User: The target is an HNH endonuclease from Janthinobacterium, possibly just one domain of it, and the binder is a nanobody.

Target sequence: MKNDASTRQPASQAPARLSKGDFVTALRKQLQDEGKAGKSSVDVRAATLHTDVGVYPARGHSMPTCCTVMYEEMQPGDEILLTPSGGKGPTLLVRYKLPR

Starting nanobody: QVQLVESGGGLVQAGGSLRLSCAASGFISNITMTAWYRQAPGKQRELVAAIISNGLTVYADFVKGRFTISRGNAKNTVYLQMNSLSVEDTAVYYCATSGFNDDDDDIDYWGQGTQVTVSS

Backbone model:
């Protein structure tokens, strides 16, 4: 009976932040799906990836995580099409060559 | 904590070369990438080059093969070899490292910058 909210939720019920793993999973799925559709590349914008993964109302601090995942997943042949001034931001646009 | 120190900047004639160094001191773990940025007076800071932990390198379009980013033997040093320099390359050059902490939060460290001045 008493393994309820007080035990499972000792702290605030703030909205969950998106994790590195959430962005890795979403990005890899998108690249796999587009590859299966026969495309030779896909352009991924950080703002779009962040929104597609986001839990509303998510904290805005997930954008650096999103961008760092996008950089980490690049391979030879991929291209950066647009870079935000600080290297991380919603305008980051990466062309991923397919298939992966 | 972590401190990044850039060196190798200075005055050089157009067509010349410089080699920038970024040395890290202190504890650094979970690095995803190290990058060089530059900022000229009145302009926004822009990515120049990056090297990812798996060795992949990335260059801004304006580099056009003139610059090469590399990792030093000690792994705590990253270099930017800059060849065929022109006046448009005059800027303060910054080194930055990005990665994830133990909680998978994104972290960044920035250096103080080194001045590169290319004279015609």

What is the site like?

Reply: It combines helical target residues, including K20, T65, T68, Y71 and E72, with strand residue I80 and loop residues such as R17, M74 and K88. All structures and outcomes here are computed predictions, with no experimental measurement behind them. Numbering is sequential along each chain, without an antibody scheme.

The nanobody's CDR1 loop lies against target T68, Y71 and E72, and CDR2 reaches target M74 and I80. Its acidic CDR3 meets the target's basic R17, K20 and K88, while its framework touches target T83 and G87.

User: With that nanobody as the baseline, what does the substitution D104P do?

Reply: It is computed to be strongly unfavorable. Binder D104, in CDR3, rests against target K20, whereas the proline variant cannot be placed reliably on the target. Proline restricts the backbone and removes its amide hydrogen, either of which might disturb this loop.

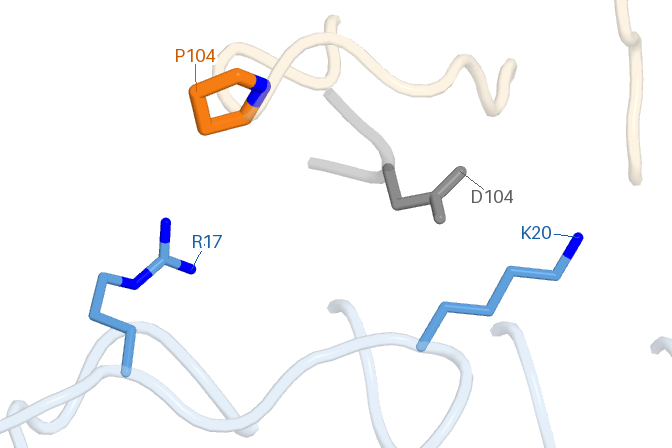
D104P overlaid on the baseline pose near target R17 and K20, with the old side chain gray, the new one orange and target residues blue. Here and below, any dashes link polar atoms that lie close in one sampled model; the discussion ignores those that don't recur across predictions.

User: What about proline two positions along, D106P?

Reply: This variant is computed to be about neutral, so the baseline stays. Binder D106 touches target P64, hydrogen-bonds to T68 and forms a salt bridge with K88. Proline keeps only the P64 contact, which suggests that aspartate's polar bonds bring little net benefit here.

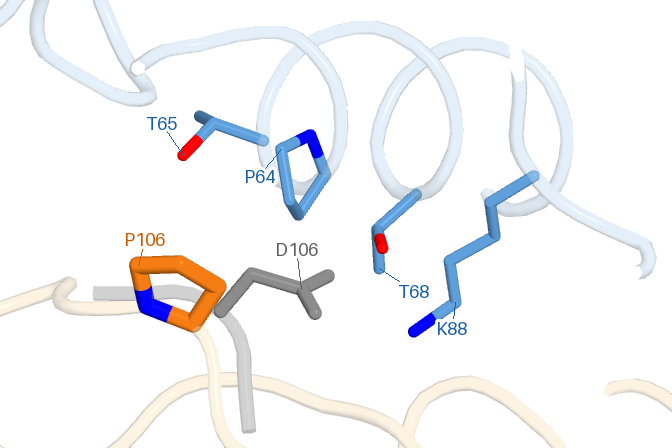
D106P beside target P64, T65, T68 and K88.

User: How do L56Q, V58M and F100Y fare together?

Reply: The combination is computed to be highly unfavorable. In the baseline, CDR2's L56 covers target M74, Q75 and P76, and its V58 meets target I80. CDR3's F100 sits among target K20, T65, T68 and V69. The variant has no dependable pose. Altering three hydrophobic contacts may spoil the fit, but no single substitution can be blamed.

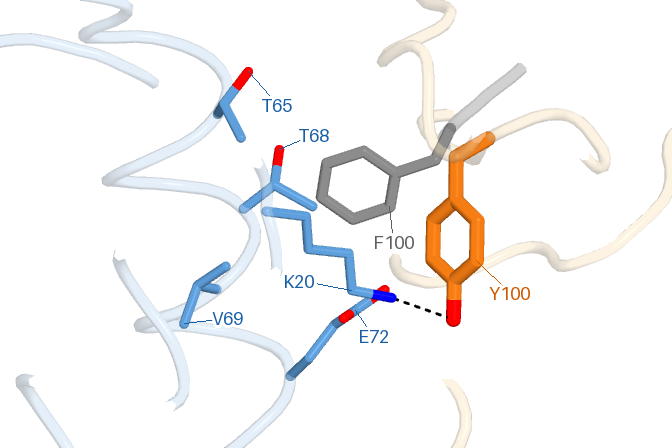
F100Y among target K20, T65, T68, V69 and E72.

User: And D105W, in CDR3?

Reply: Tryptophan there is computed to be very unfavorable. The substitution removes a salt bridge to target R17, and no convincing arrangement of the complex emerges. The lost charge or the bulky double ring could be responsible, and this variant cannot separate them.

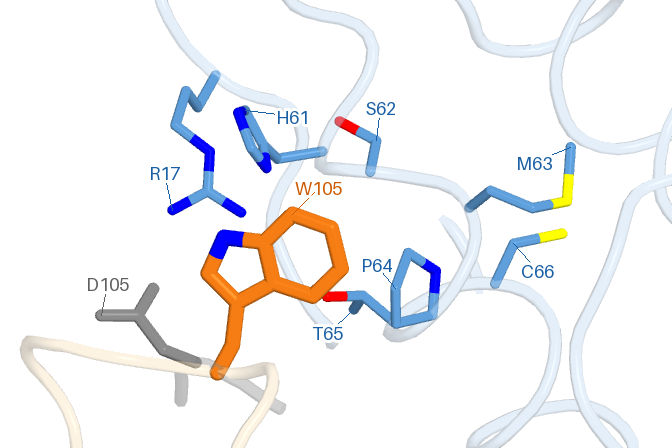
D105W superimposed on the baseline pose, near target R17 and H61 through C66.

User: What happens with M33I in CDR1?

Reply: It is computed to be unfavorable. Both side chains touch target Y71, but the nanobody shifts. It gains hydrogen bonds to target T83 and E72, while contacts such as binder T32 with target E72 and binder F100 with target K20 disappear. Isoleucine branches close to the backbone and may fit less easily than flexible methionine.

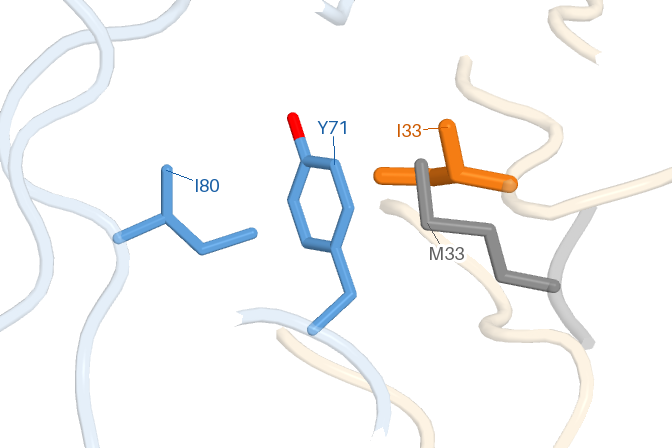
M33I with target Y71 and I80.

User: What does V58I do?

Reply: This substitution is computed to be favorable, and the variant becomes the baseline. Valine at this CDR2 position reaches only target I80, while isoleucine also reaches Y71. The extra carbon probably fills space between two hydrophobic side chains while preserving valine's branched shape.

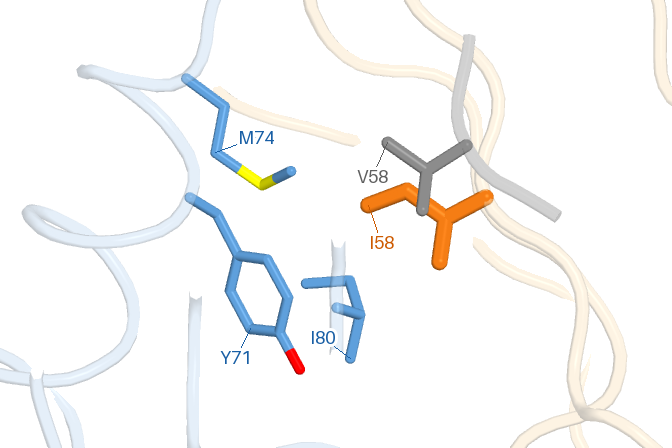
V58I near target Y71, M74 and I80.

User: And L56I nearby?

Reply: The computed effect is essentially neutral, so leucine stays. In the current baseline, binder L56 touches target M74. Isoleucine keeps that contact and adds target Q75, with no evident benefit.

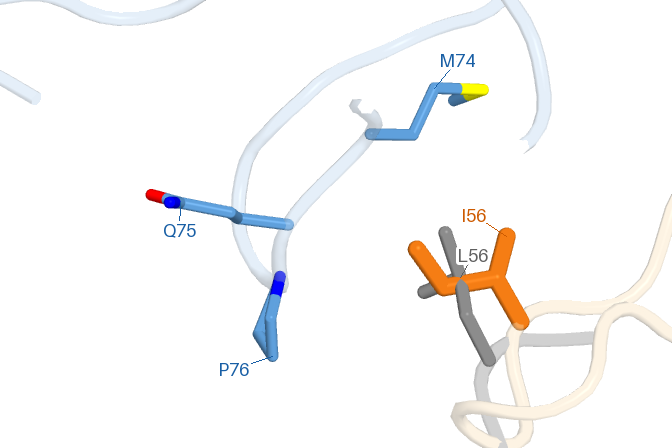
L56I alongside target M74, Q75 and P76.

User: What comes of combining T32N, N54D and I58F?

Reply: Together they are computed to be strongly unfavorable. Binder T32 normally lies against target T68 and E72, binder N54 hydrogen-bonds to the backbone of target M74, and binder I58 spans target Y71 and I80. The variant's placement is uncertain. Aspartate lacks asparagine's hydrogen-bond donor and phenylalanine may crowd its neighbors, but the individual effects are unresolved.

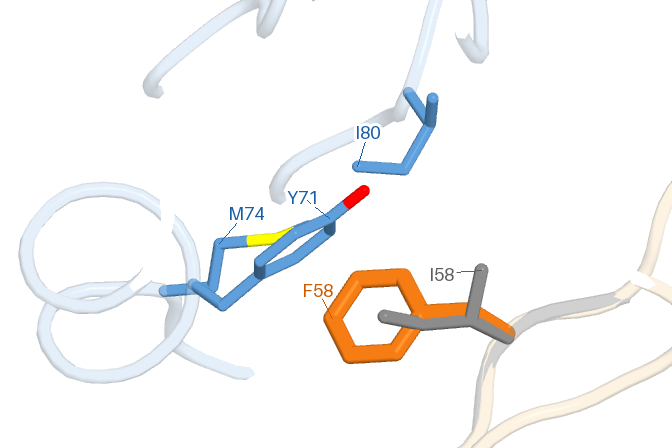
I58F laid onto the baseline pose beside target Y71, M74 and I80.

User: How does I52F in CDR2 turn out?

Reply: It is computed to be unfavorable by a wide margin. Phenylalanine touches target Y71 as isoleucine does, but the pose moves. Binder T32 leaves target T68 and E72, and binder M33 trades target Y71 for K88. Despite some new contacts, the ring seems too large to preserve the surrounding fit.

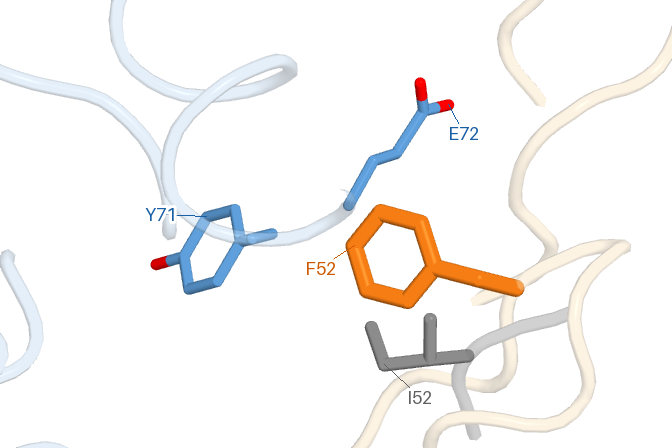
I52F next to target Y71 and E72.

User: What about M33I now that the baseline carries I58?

Reply: Here it is computed to be very unfavorable. Methionine rests on target Y71, while the isoleucine variant yields no trustworthy pose. Both backgrounds thus suggest that the longer, unbranched chain suits this position better.

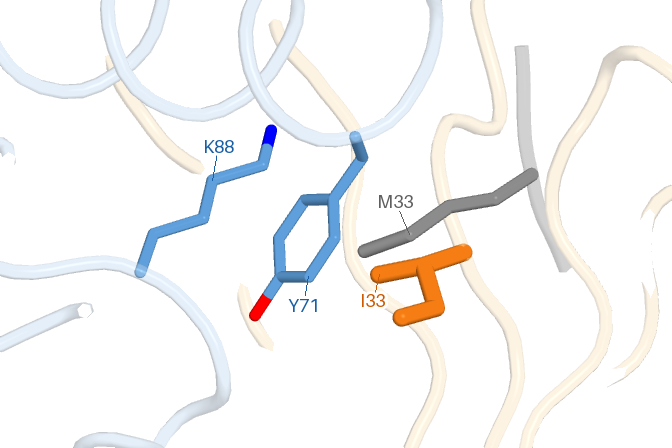
M33I with target Y71 and K88.

User: What does D106E do in CDR3?

Reply: Glutamate is computed to be favorable and joins the baseline. It keeps aspartate's hydrogen bond to target T68 and salt bridge with K88, and exchanges packing against P64 and T65 for a hydrogen bond to the T65 backbone. Its longer reach may allow better polar geometry. Other contacts also change, with binder Y37 gaining a bond to the backbone of target G86 and binder M33 moving from target Y71 to K88, so the benefit may not be purely local.

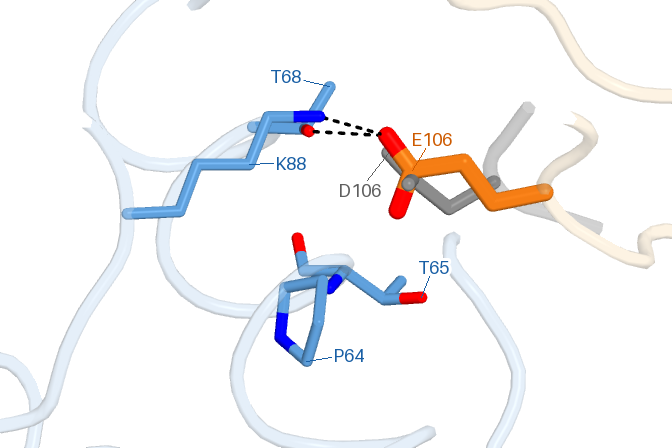
D106E beside target P64, T65, T68 and K88.

User: And I52F on this baseline?

Reply: Again it is computed to be strongly unfavorable. Isoleucine touches target Y71 and E72, but phenylalanine retains only Y71. Binder N54 loses its bond to the backbone of target M74, and CDR3 loses contacts with target T68 and K20. Extra bulk here appears to disturb both nearby and distant parts of the interface.

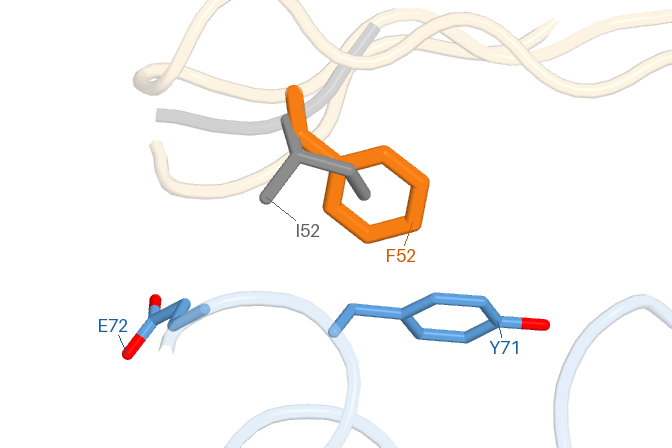
I52F near target Y71 and E72.

User: What is the effect of S53G?

Reply: That variant is computed to be unfavorable. Binder S53, in CDR2, hydrogen-bonds to target E72, while glycine makes no lasting contact. The missing hydroxyl is a plausible cause, as is a looser loop.

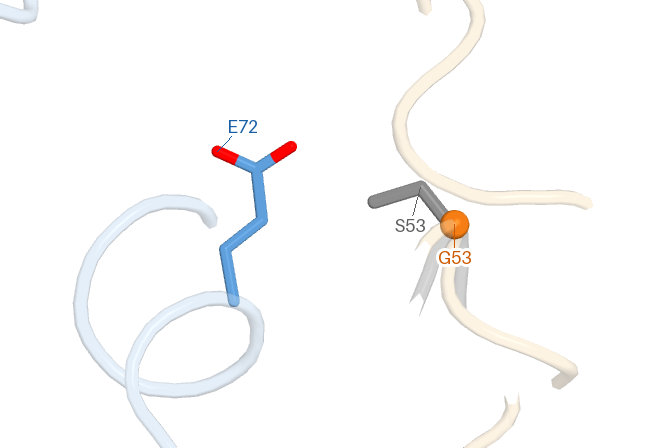
S53G opposite target E72.

User: How about L56T?

Reply: Threonine is computed to be unfavorable. It still touches target M74, but is smaller and more polar than leucine, and its hydroxyl may suit methionine poorly. Elsewhere, binder M33 regains target Y71 and binder D104 loses a bond to the backbone of target K20, so the contacts offer no clean explanation.

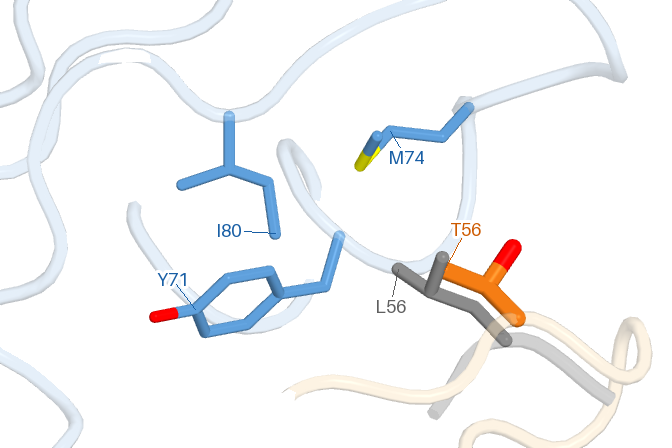
L56T with target Y71, M74 and I80.

User: What do I52F, D104G and D105Y do together?

Reply: The set is computed to be unfavorable. Binder G104 bonds to target K20 backbone to backbone, replacing aspartate's hydrogen bond. Binder Y105 gives up the salt bridge with target R17, but bonds to its backbone and lies along R17, L18 and S19. As before, F52 lacks the contact with target E72, and binder N54 loses its bond to target M74. The setback is smaller than with I52F alone, suggesting that the CDR3 pair partly compensates.

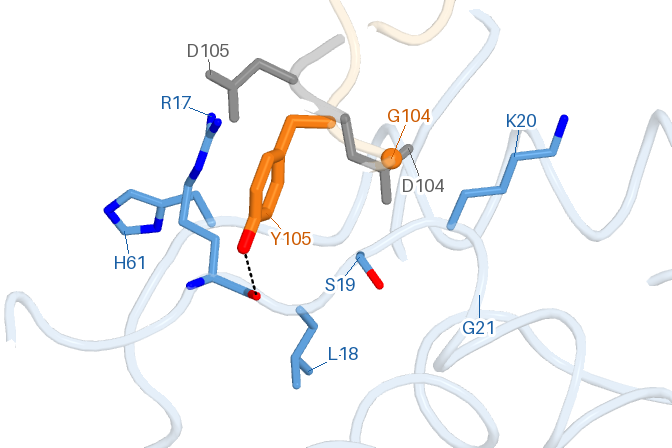
D105Y and D104G beside target R17 through G21 and H61.

User: And D104G and D105Y with L56V?

Reply: This combination is computed to be favorable, and all three substitutions enter the baseline. Binder V56 keeps a nonpolar contact with target M74, G104 again pairs with the backbone of target K20, and Y105 covers target R17, L18 and S19. Target E72 now hydrogen-bonds to binder T32 instead of S53, and binder F100 gains target V69.

Glycine's flexibility may help tyrosine lie along the target loop, though no substitution is isolated here. The charge at binder position 105 looks dispensable in this setting, so the trouble with D105W may lie in its shape or in having D104 beside it.

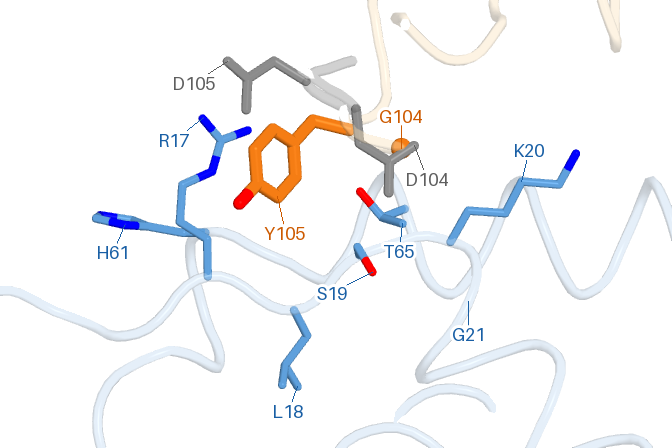
D105Y and D104G with target R17 through G21, H61 and T65.

User: What does T32V do in CDR1?

Reply: It is computed to be roughly neutral, and threonine stays. Similarly shaped valine keeps the packing against target T68 and E72 but cannot hydrogen-bond to E72. Binder Y37 also loses its bond to target G86. Shape seems to matter more than the hydroxyl at this position.

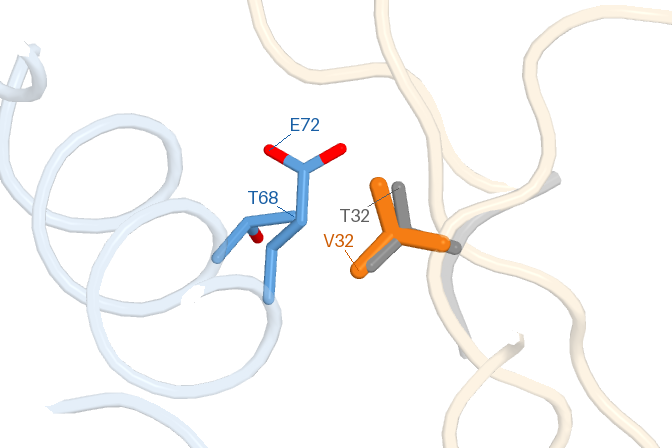
T32V against target T68 and E72.

User: What about I58T, F100Y and E106D together?

Reply: They are computed to be highly unfavorable. Binder T58 keeps target I80 but loses Y71. Binder Y100 keeps target K20 and T68 but loses T65 and V69. Binder D106 retains the salt bridge with target K88 and bonds to T68 instead of T65. The pose also shifts, separating framework L47 from target S85 and G87. Added hydroxyls at two hydrophobic contacts and a shorter acid could all contribute.

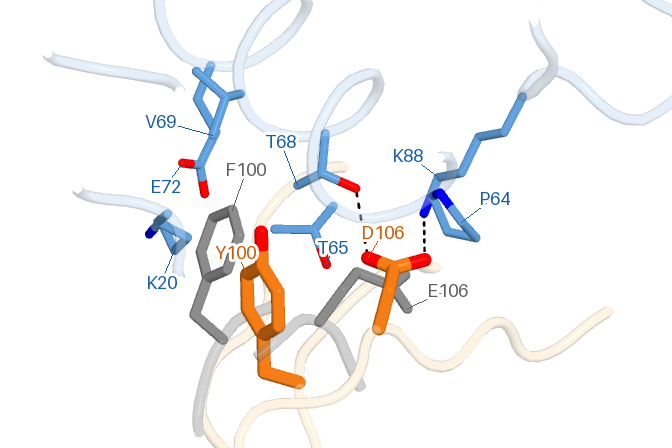
E106D and F100Y amid target K20, P64, T65, T68, V69, E72 and K88.

User: Which design is best overall?

Reply: The baseline carrying L56V, V58I, D104G, D105Y and D106E is computed to be far more favorable than the starting nanobody, and its interface is predicted with confidence.

Its sequence: QVQLVESGGGLVQAGGSLRLSCAASGFISNITMTAWYRQAPGKQRELVAAIISNGVTIYADFVKGRFTISRGNAKNTVYLQMNSLSVEDTAVYYCATSGFNDDGYEIDYWGQGTQVTVSS

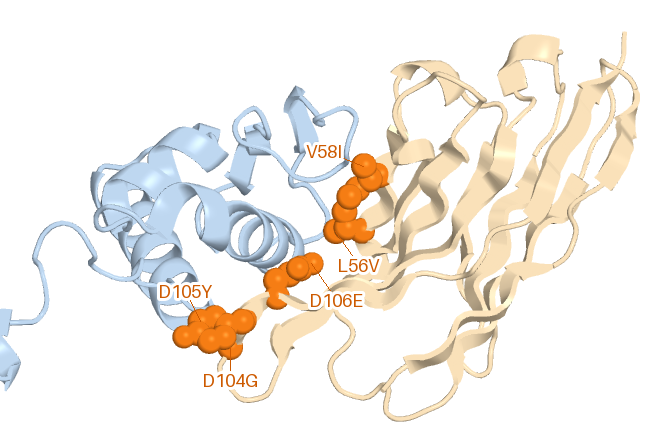
The whole final complex, with the target pale blue, the binder pale orange and side chains that differ from the start as orange spheres.

User: What does this target want from a binder?

Reply: The predictions favor moderately sized hydrophobic side chains around target Y71, M74 and I80: methionine at binder position 33, isoleucine at 52 and 58, and valine, leucine or isoleucine at 56. Serine is preferred to glycine at 53, while 32 accepts threonine or valine. Binder N54 and framework Y37 and L47 add modelled hydrogen bonds to the target backbone.

In CDR3, they favor glutamate at 106, which joins binder S98 and D108 around target K88. The best design also sets F100 against target K20, T65, T68 and V69, and runs G104 and Y105 along target R17 to K20, although the evidence for these three comes only from combined substitutions.

The predictions argue against binder phenylalanine at 52, isoleucine at 33, threonine at 56, proline at 104 and tryptophan at 105. Tyrosine at 100 appears only in unfavorable combinations, so it is suspect, but its own effect is unknown.